Our target is a heavy-metal-associated domain-containing protein from Gammaproteobacteria.

Its sequence: MQANFEIQNMKCMGCVSAVKKAVEALDGVTAVEVDLEGGKATVSGDFDPEQVARVITEAGYPAKVAG

The starting antibody Fv, numbered sequentially along each chain: VH: QVQLQQSGAELVRPGTSVKVSCKASGYTFTDYMMEWIKQRPGQGLEWIGVINPDIGVANYNEKFRVKATLTADKSSSTAYMQLSSLTSDDSAVYFCARDEFEYWGQGTLVTVSA VL: DIVMTQAAPSVPVTPGESVSISCRSSKSSENINGFGQVFWFLQRPGQSPQVLIYRASNRASGVPDRFSGSGSGTAFTLRISRVEAEDVGVYYCMQSRGFVSTFGSGTRLEIK

Backbone model:
């Protein structure tokens, strides 16, 4: 599956790296694409979208599942 | 020029603490995470942990979770690693490295001697 | 906990020949672009380590194309073709999963 997330407070490449690492730690995730300028991430694999939003938020970057 | 300049060699006694610094220049310090690596003389590399200097959050190798504390000072573009309760097993060279390990500091020798 | 094993502590090579250095992980990384979490480093005597291959098969800036990384699941290989004298040193694999990085024990490349 593929899902999109809106992410706040991403200002830099280190923020992108932190978001990628937080999501990549989840079992079932096969790809993470982060759009720094758009404040978005696209995640592929077999996962719970609400759990992805939660781990990104816990990493310091408020996130929600995009519609 | 990206440069990571580490503090000088330390000769310290068992049971004390030491703080190693890694000053970054040539890039925006908060844009990249900072890794810390241990190498005992004549031995391999051990990953200690990583800090996100933008938000001050660190993640550690379980082996070092009590031993090491990683911090960052945005105003001086400097990452720090503090080692506590020093023993001879802590005698090593300690490296900082940026994010995906493309840039490394020169290493800091810590010698713990009675 | 992940353990990265480099079974050969040293590998002899004749200059101009090819060599492969093996690395095995105790935990599969196939859910993240196959072996896309594996790095290879060279440390020459008295120097800081330098990254050769990052995230599976990407060569770091300035690294010659005679270095290549491959693998899947739990088994990974660094191939060095046309070995030169400057390639001697200790080679480390590393797996990065989430925020955690784990180095292998190292393999010394020796000219015979």
């Amino acid at each position: 599956m593929q899902a999109n997330f809106e992410i706040q407070n991403m200002k830099c490449m280190g923020c992108v790296s932190a978001v990628k690492k937080a999501v990549e730690a989840l079992d079932g995730v096969t790809a993470v694409e982060v759009d720094l300028e758009g404040g978005k991430a696209t995640v592929s694999g077999d996962f719970d979208p609400e759990q992805v939003a939660r781990v990104i938020t816990e990493a310091g970057y408020p996130a929600k599942v995009a519609g | 020029q990206v440069q990571l300049q580490q503090s000088g060699a330390e000769l310290v006694r068992p049971g004390t603490s030491v703080k190693v610094s890694c000053k970054a220049s040539g890039y925006t310090f908060t844009d990249y995470m900072m890794e810390w690596i241990k190498q005992r003389p004549g031995q391999g590399l051990e990953w200690i942990g990583v800090i996100n200097p933008d938000i001050g959050v660190a993640n550690y190798n379980e082996k070092f979770r009590v031993k090491a504390t990683l911090t960052a000072d945005k105003s001086s573009s400097t990452a720090y690693m503090q080692l506590s309760s020093l023993t001879s097993d802590d005698s090593a060279v300690y490296f900082c490295a940026r994010d995906e390990f493309e840039y490394w500091g020169q290493g800091t020798l810590v010698t713990v001697s009675a | 906990d992940i353990v990265m094993t480099q079974a050969a502590p040293s590998v002899p090579v004749t200059p101009g020949e090819s060599v492969s250095i093996s690395c095995r992980s105790s935990k599969s990384s196939e859910n993240i672009n196959g072996f896309g979490q594996v790095f290879w480093f060279l440390q020459r005597p008295g120097q800081s380590p330098q990254v050769l291959i990052y995230r599976a098969s990407n060569r770091a800036s300035g690294v010659p194309d005679r270095f290549s990384g491959s693998g899947s699941g739990t088994a990974f290989t660094l191939r060095i073709s046309r070995v030169e004298a400057e390639d001697v040193g200790v080679y480390y694999c590393m797996q990065s999963r989430g925020f955690v990085s784990t180095f292998g024990s190292g393999t010394r490349l020796e000219i015979k």

Every structure and outcome here comes from computational prediction, with no laboratory measurement behind it.

We begin with arginine in place of light Gly98, a CDR-L3 residue that grazes the target's Lys21 and Ala25. Computed binding goes down sharply, and no reliable pose emerges. A long, charged side chain probably cannot fit so close to the target's helix. The starting design remains our reference.

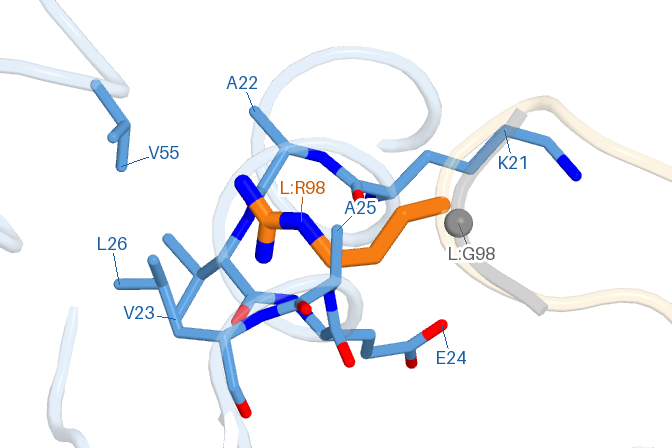
Arginine in place of light Gly98, overlaid on the earlier pose near target Lys21 and Ala25, with the old residue gray, the new orange and the target blue. Dashes in these pictures mark polar contacts in a single prediction; the text counts only contacts that most of the models share.

Round two puts histidine in place of heavy Asp54, which brushes target Cys12, Cys15 and Tyr61, and glutamate in place of heavy Asp99, which hydrogen-bonds to target Ser17. The pair is predicted to stabilize the complex and becomes the reference. His54 rests against both cysteines, where a ring may suit sulfur better than a carboxylate does, and Glu99 keeps the hydrogen bond. Light Lys27 gains a salt bridge to target Asp27, while heavy Asp31 leaves Cys12. We cannot credit either mutation alone.

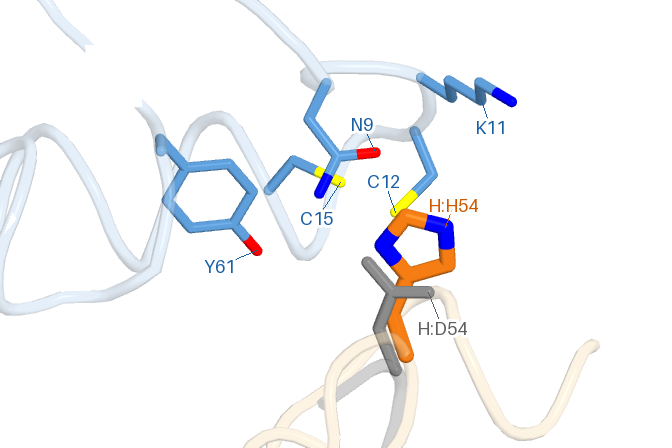
Histidine in place of heavy Asp54, beside target Cys12, Cys15 and Tyr61.

Next comes tryptophan in place of heavy Asp31, whose backbone hydrogen-bonds to that of target Gly14, with valine in place of heavy Asn52, which hydrogen-bonds to target Tyr61. Computed binding goes down, so we keep neither. The backbone bond survives, but Val52 only skims target Ala18 and Tyr61. It may give up a polar contact without reaching far enough to replace it, though the bulky tryptophan could also be responsible.

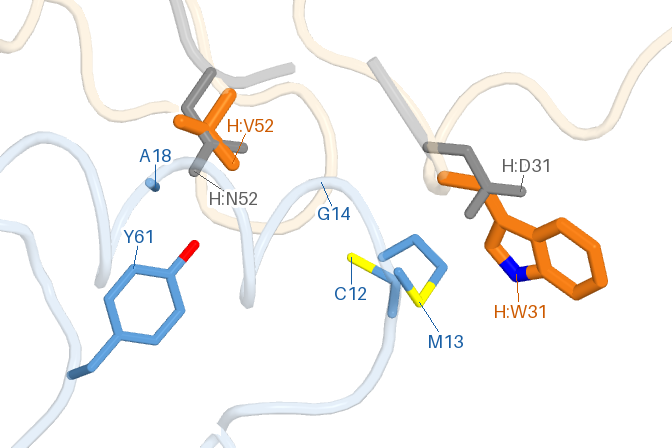
Tryptophan in place of heavy Asp31 and valine in place of heavy Asn52, near target Gly14, Ala18 and Tyr61.

Round four tries glutamate in place of that same heavy Asp31, and serine in place of light Gly98, which lies at the edge of target Lys21, Glu24 and Ala25. This is predicted to destabilize the complex severely, leaving no trustworthy pose, and the reference stands. Perhaps even serine crowds position 98, but the glutamate clouds that reading.

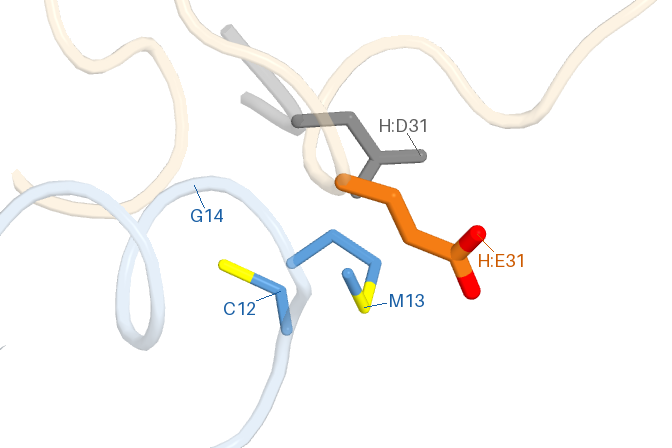
Glutamate in place of heavy Asp31, near target Cys12, Met13 and Gly14.

Now take tyrosine in place of light Ser29, a CDR-L1 residue with no lasting target contact. Computed binding is essentially unchanged, and we keep the serine. The tyrosine finds no partner either, which probably explains the indifference, despite small contact changes elsewhere.

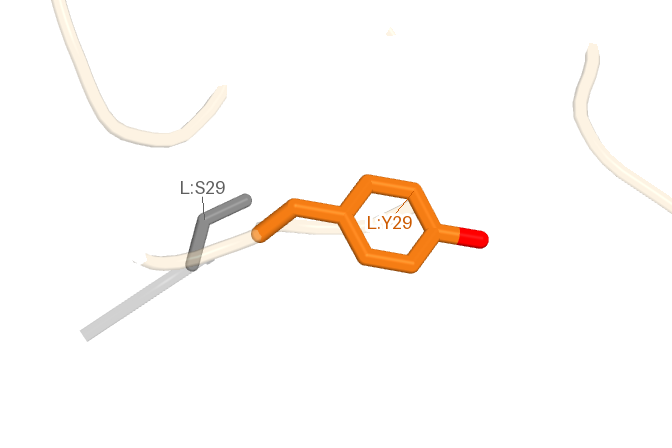
Tyrosine in place of light Ser29, with no target residue close enough to show.

In the same loop, we put serine in place of light Ile32, which leans on target Glu24. Again computed binding holds about level, and the reference stays. Ser32 loses touch with the target, but light Phe35 settles against target Glu24 and Val29, and light Asn33 hydrogen-bonds to the backbone of target Thr30. These neighbors may make up the loss.

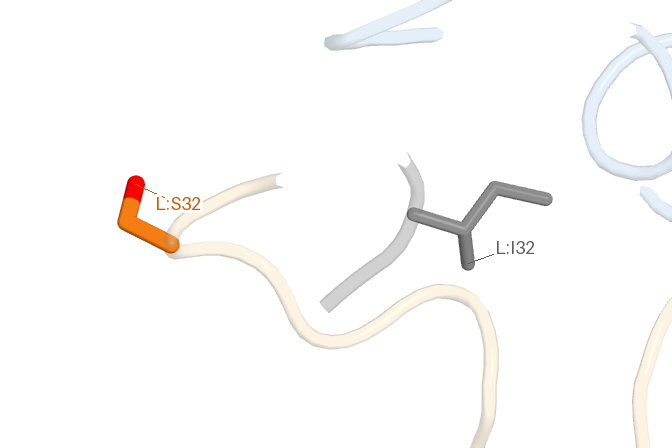
Serine in place of light Ile32, with the old binder overlaid on the new pose and no target residue in range.

Round seven combines phenylalanine in place of heavy Ile55, which lies against target Gly60 and Tyr61, with tyrosine in place of light Ser96, which just reaches target Lys21. Computed binding goes down steeply, and both are discarded. With no dependable pose to inspect, we can only suspect that one ring, or both, is too large.

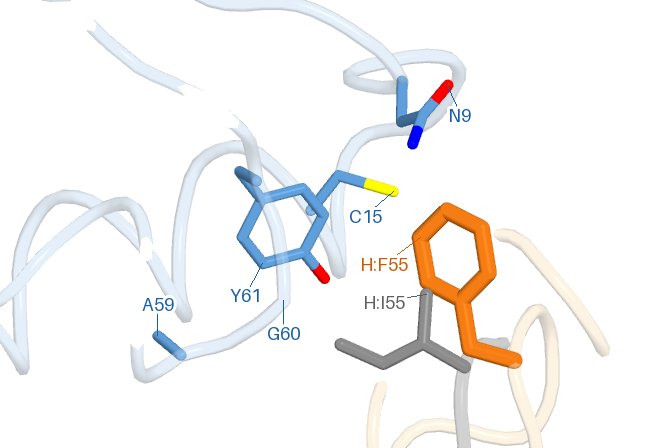
Phenylalanine in place of heavy Ile55, near target Ala59, Gly60 and Tyr61.

In CDR-L3, we try phenylalanine in place of light Gly98, still at the fringe of the target's helix, and tryptophan in place of light Phe99, which sits on target Ala18, Lys21 and Ala22. The pair is predicted to destabilize the complex greatly, and the reference is retained. No convincing pose forms. Alanines let a binder approach a helix closely, and the added bulk may prevent that.

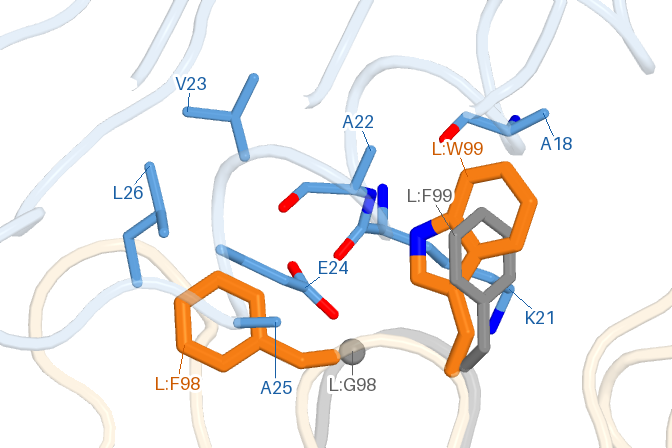
Phenylalanine in place of light Gly98 and tryptophan in place of light Phe99, overlaid on the earlier pose along target Ala18 to Ala25.

Round nine brings leucine in place of heavy Met33, which covers target Ser17, Ala18 and Lys21, and glutamate in place of light Ser96, at the margin of that lysine. Computed binding goes up substantially, making this our new reference. Glu96 forms a salt bridge with Lys21, and Leu33 fits against target Gly14, Ser17 and Lys21. Heavy Asp31 regains target Cys12, while light Lys27 loses its salt bridge. Pairing the lysine's charge beside a compact nonpolar residue is a plausible explanation, though the two effects are inseparable here.

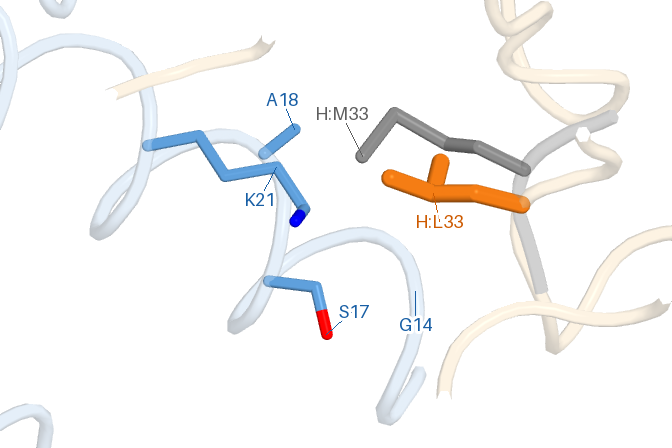
Leucine in place of heavy Met33, beside target Gly14, Ser17, Ala18 and Lys21.

At those same positions, both touching target Lys21, we now put histidine in place of heavy Leu33 and glutamine in place of light Glu96. This is predicted to destabilize the complex, so leucine and glutamate stay. Gln96 offers the lysine a neutral hydrogen bond, and His33 shifts to target Gly14 and Ala18. Heavy Glu99 picks up a salt bridge to Lys21, but apparently that does not make up for the rearrangement.

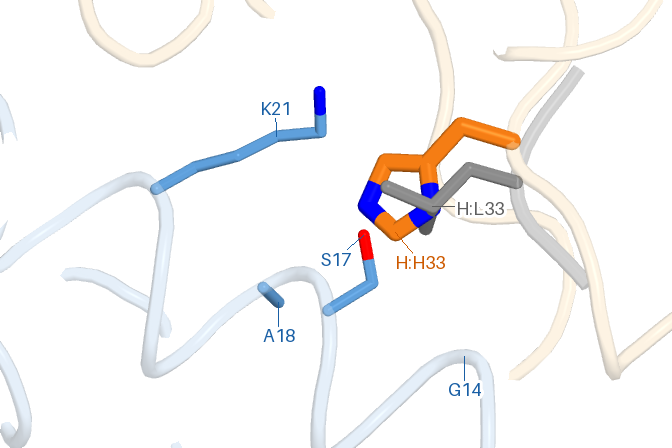
Histidine in place of heavy Leu33, near target Gly14, Ser17, Ala18 and Lys21.

Round eleven has methionine in place of heavy Asp31, which touches target Cys12 and bonds to the Gly14 backbone, and glutamine in place of heavy Glu99, the partner of target Ser17. Computed binding goes down a long way, and neither is kept. The contacts persist, so they do not explain the drop. Both mutations remove a negative charge, which might matter near a lysine-bearing helix.

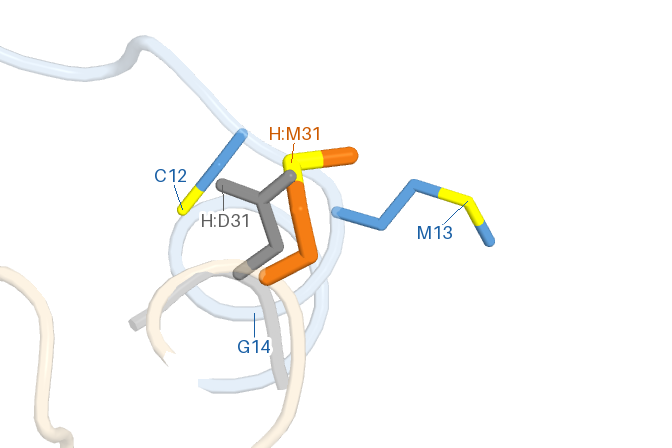
Methionine in place of heavy Asp31, beside target Cys12, Met13 and Gly14.

Next is aspartate in place of heavy Leu33, on target Gly14, Ser17 and Lys21, with tyrosine in place of light Asn33, which grazes target Glu24 and Val32. The predicted destabilization is large, and the reference holds. No reliable pose remains. Burying a carboxylate where leucine sat could be costly, as could crowding from the tyrosine.

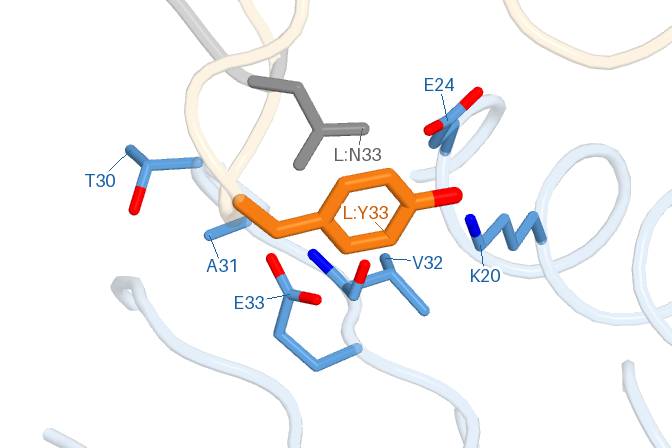
Tyrosine in place of light Asn33, overlaid on the earlier pose near target Glu24, Thr30 and Val32.

Round thirteen tries phenylalanine in place of heavy Leu33, at that same helix site, and threonine in place of light Asn31, which brushes target Val29 and Thr30. Computed binding goes down markedly, and we drop both. Phe33 reaches target Ala18 and Lys21 but leaves Gly14 and Ser17, while Thr31 only skims Val29. As with histidine at heavy 33, heavy Asp31 loses target Cys12 and light Ile32 loses target Glu24, hinting that a ring here disturbs the wider fit.

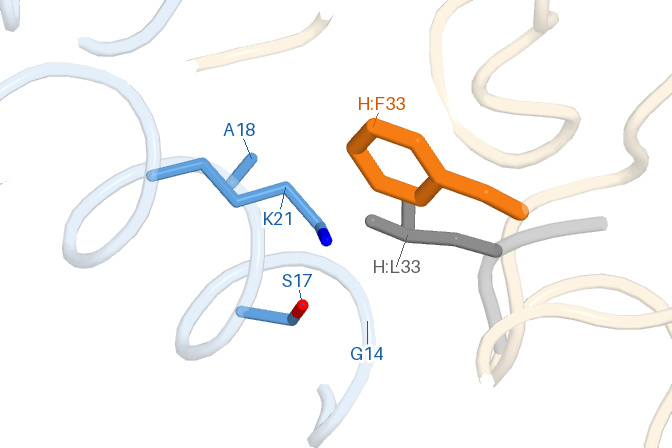
Phenylalanine in place of heavy Leu33, near target Gly14, Ser17, Ala18 and Lys21.

Now consider serine in place of heavy His54, which rests on target Cys15, and aspartate in place of light Asn31, still just within reach of target Val29 and Thr30. Together they are predicted to destabilize the complex strongly, and are set aside. Neither new residue holds a steady contact, and the pose moves. Losing the ring against the cysteine is a plausible cause, though the added charge may contribute.

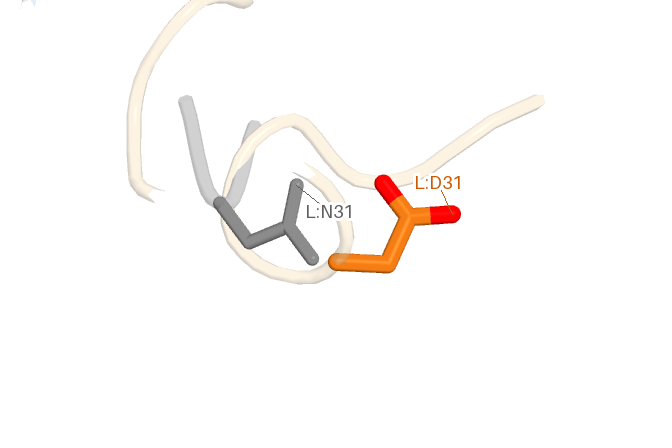
Aspartate in place of light Asn31, with the old binder overlaid on the new pose and no target residue in range.

Round fifteen is threonine in place of heavy Ile55, which contacts target Tyr61. Computed binding stays about the same, and isoleucine remains. Thr55 lies against target Gly60 and Tyr61, although heavy Leu33 loses some packing. A smaller branched side chain seems sufficient for this loop.

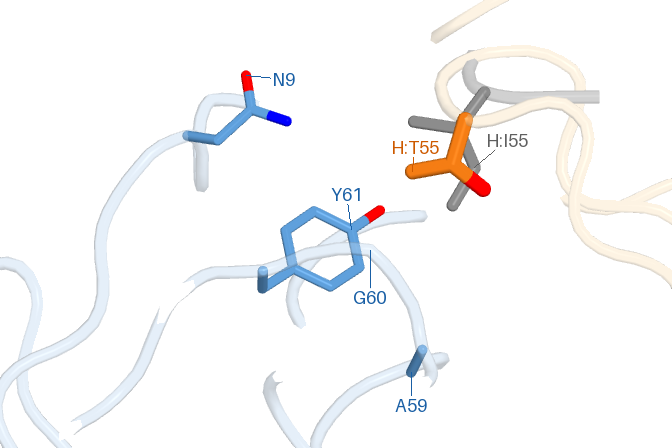
Threonine in place of heavy Ile55, beside target Gly60 and Tyr61.

We return to serine in place of light Ile32, which in the current reference still leans on target Glu24. This time computed binding goes down, so we keep isoleucine. Ser32 merely grazes target Val29, heavy Asp31 and Leu33 lose contacts, and no neighbor compensates. The cost of a mutation evidently can depend on the surrounding design.

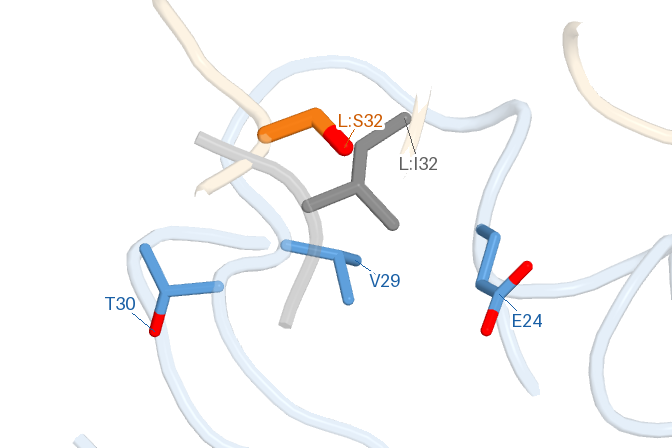
Serine in place of light Ile32, near target Glu24, Val29 and Thr30.

Round seventeen pairs serine in place of heavy Asp31, at target Cys12 and Gly14, with glycine in place of light Phe99, on target Ala18, Lys21 and Ala22. The result is a large predicted destabilization, and the reference is unchanged. No credible pose appears. Removing the ring probably strips away an important nonpolar contact, though the serine may share the blame.

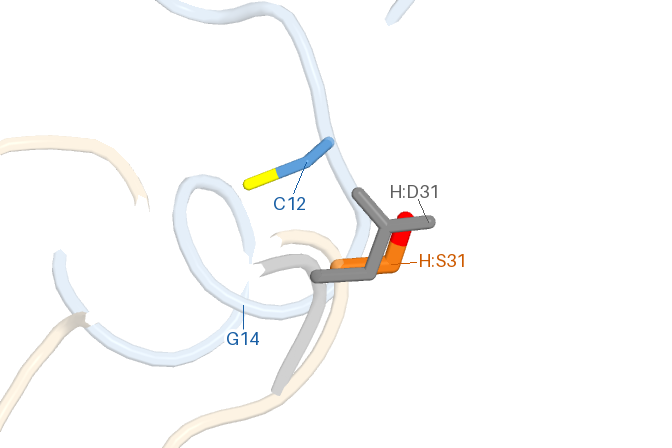
Serine in place of heavy Asp31, near target Cys12 and Gly14.

Then we put isoleucine in place of heavy Asn52, the hydrogen-bond partner of target Tyr61. This single mutation is predicted to stabilize the complex, and it becomes the reference. Ile52 gives up the bond but packs against target Ala18, which the shorter valine only skimmed in an earlier background. CDR-H1 also resettles: heavy Thr30 takes over the contact with target Cys12 and bonds to the Gly14 backbone, while heavy Asp31 bonds to the backbone of target Met13. Better nonpolar packing likely outweighs the lost bond.

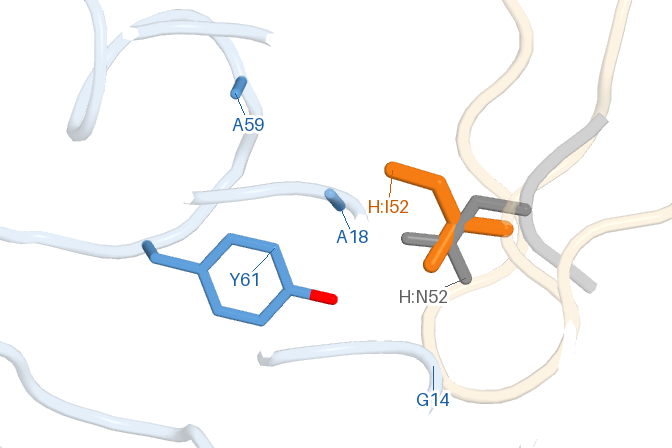
Isoleucine in place of heavy Asn52, near target Ala18 and Tyr61.

That design is the best overall, with computed binding far above the start and a confidently predicted interface. It carries heavy Leu33, Ile52, His54 and Glu99, and light Glu96.

Its sequence: VH: QVQLQQSGAELVRPGTSVKVSCKASGYTFTDYLMEWIKQRPGQGLEWIGVIIPHIGVANYNEKFRVKATLTADKSSSTAYMQLSSLTSDDSAVYFCAREEFEYWGQGTLVTVSA VL: DIVMTQAAPSVPVTPGESVSISCRSSKSSENINGFGQVFWFLQRPGQSPQVLIYRASNRASGVPDRFSGSGSGTAFTLRISRVEAEDVGVYYCMQERGFVSTFGSGTRLEIK

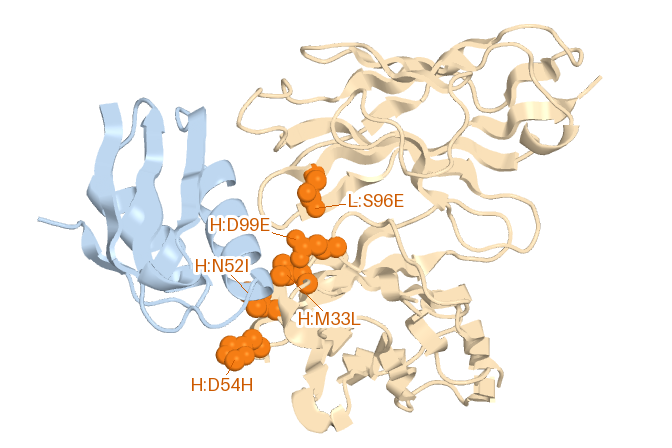
The final complex, with the target pale blue, the binder pale orange and the side chains that differ from the start as orange spheres.

So what does this target want? Along its helix, the predictions favor aliphatic side chains at heavy 33 and 52, covering target Gly14, Ala18 and Lys21, and phenylalanine at light 99, against target Ala18, Lys21, Ala22 and Ala59. They favor glutamate at light 96 to pair with Lys21, and at heavy 99 to hydrogen-bond with target Ser17. Around the target's cysteines, they favor histidine at heavy 54, with heavy Thr30 and Asp31 bonding to the nearby backbone. A modest branched residue suits heavy 55, beside target Tyr61, and light 32 is best left as isoleucine.

The predictions argue against a side chain at light Gly98, most directly arginine. More tentatively, since these mutations came in pairs, they disfavor rings or a charge at heavy 33, rings at heavy 55 and light 96, resizing light Phe99, and neutralizing the acidic residues that face the helix.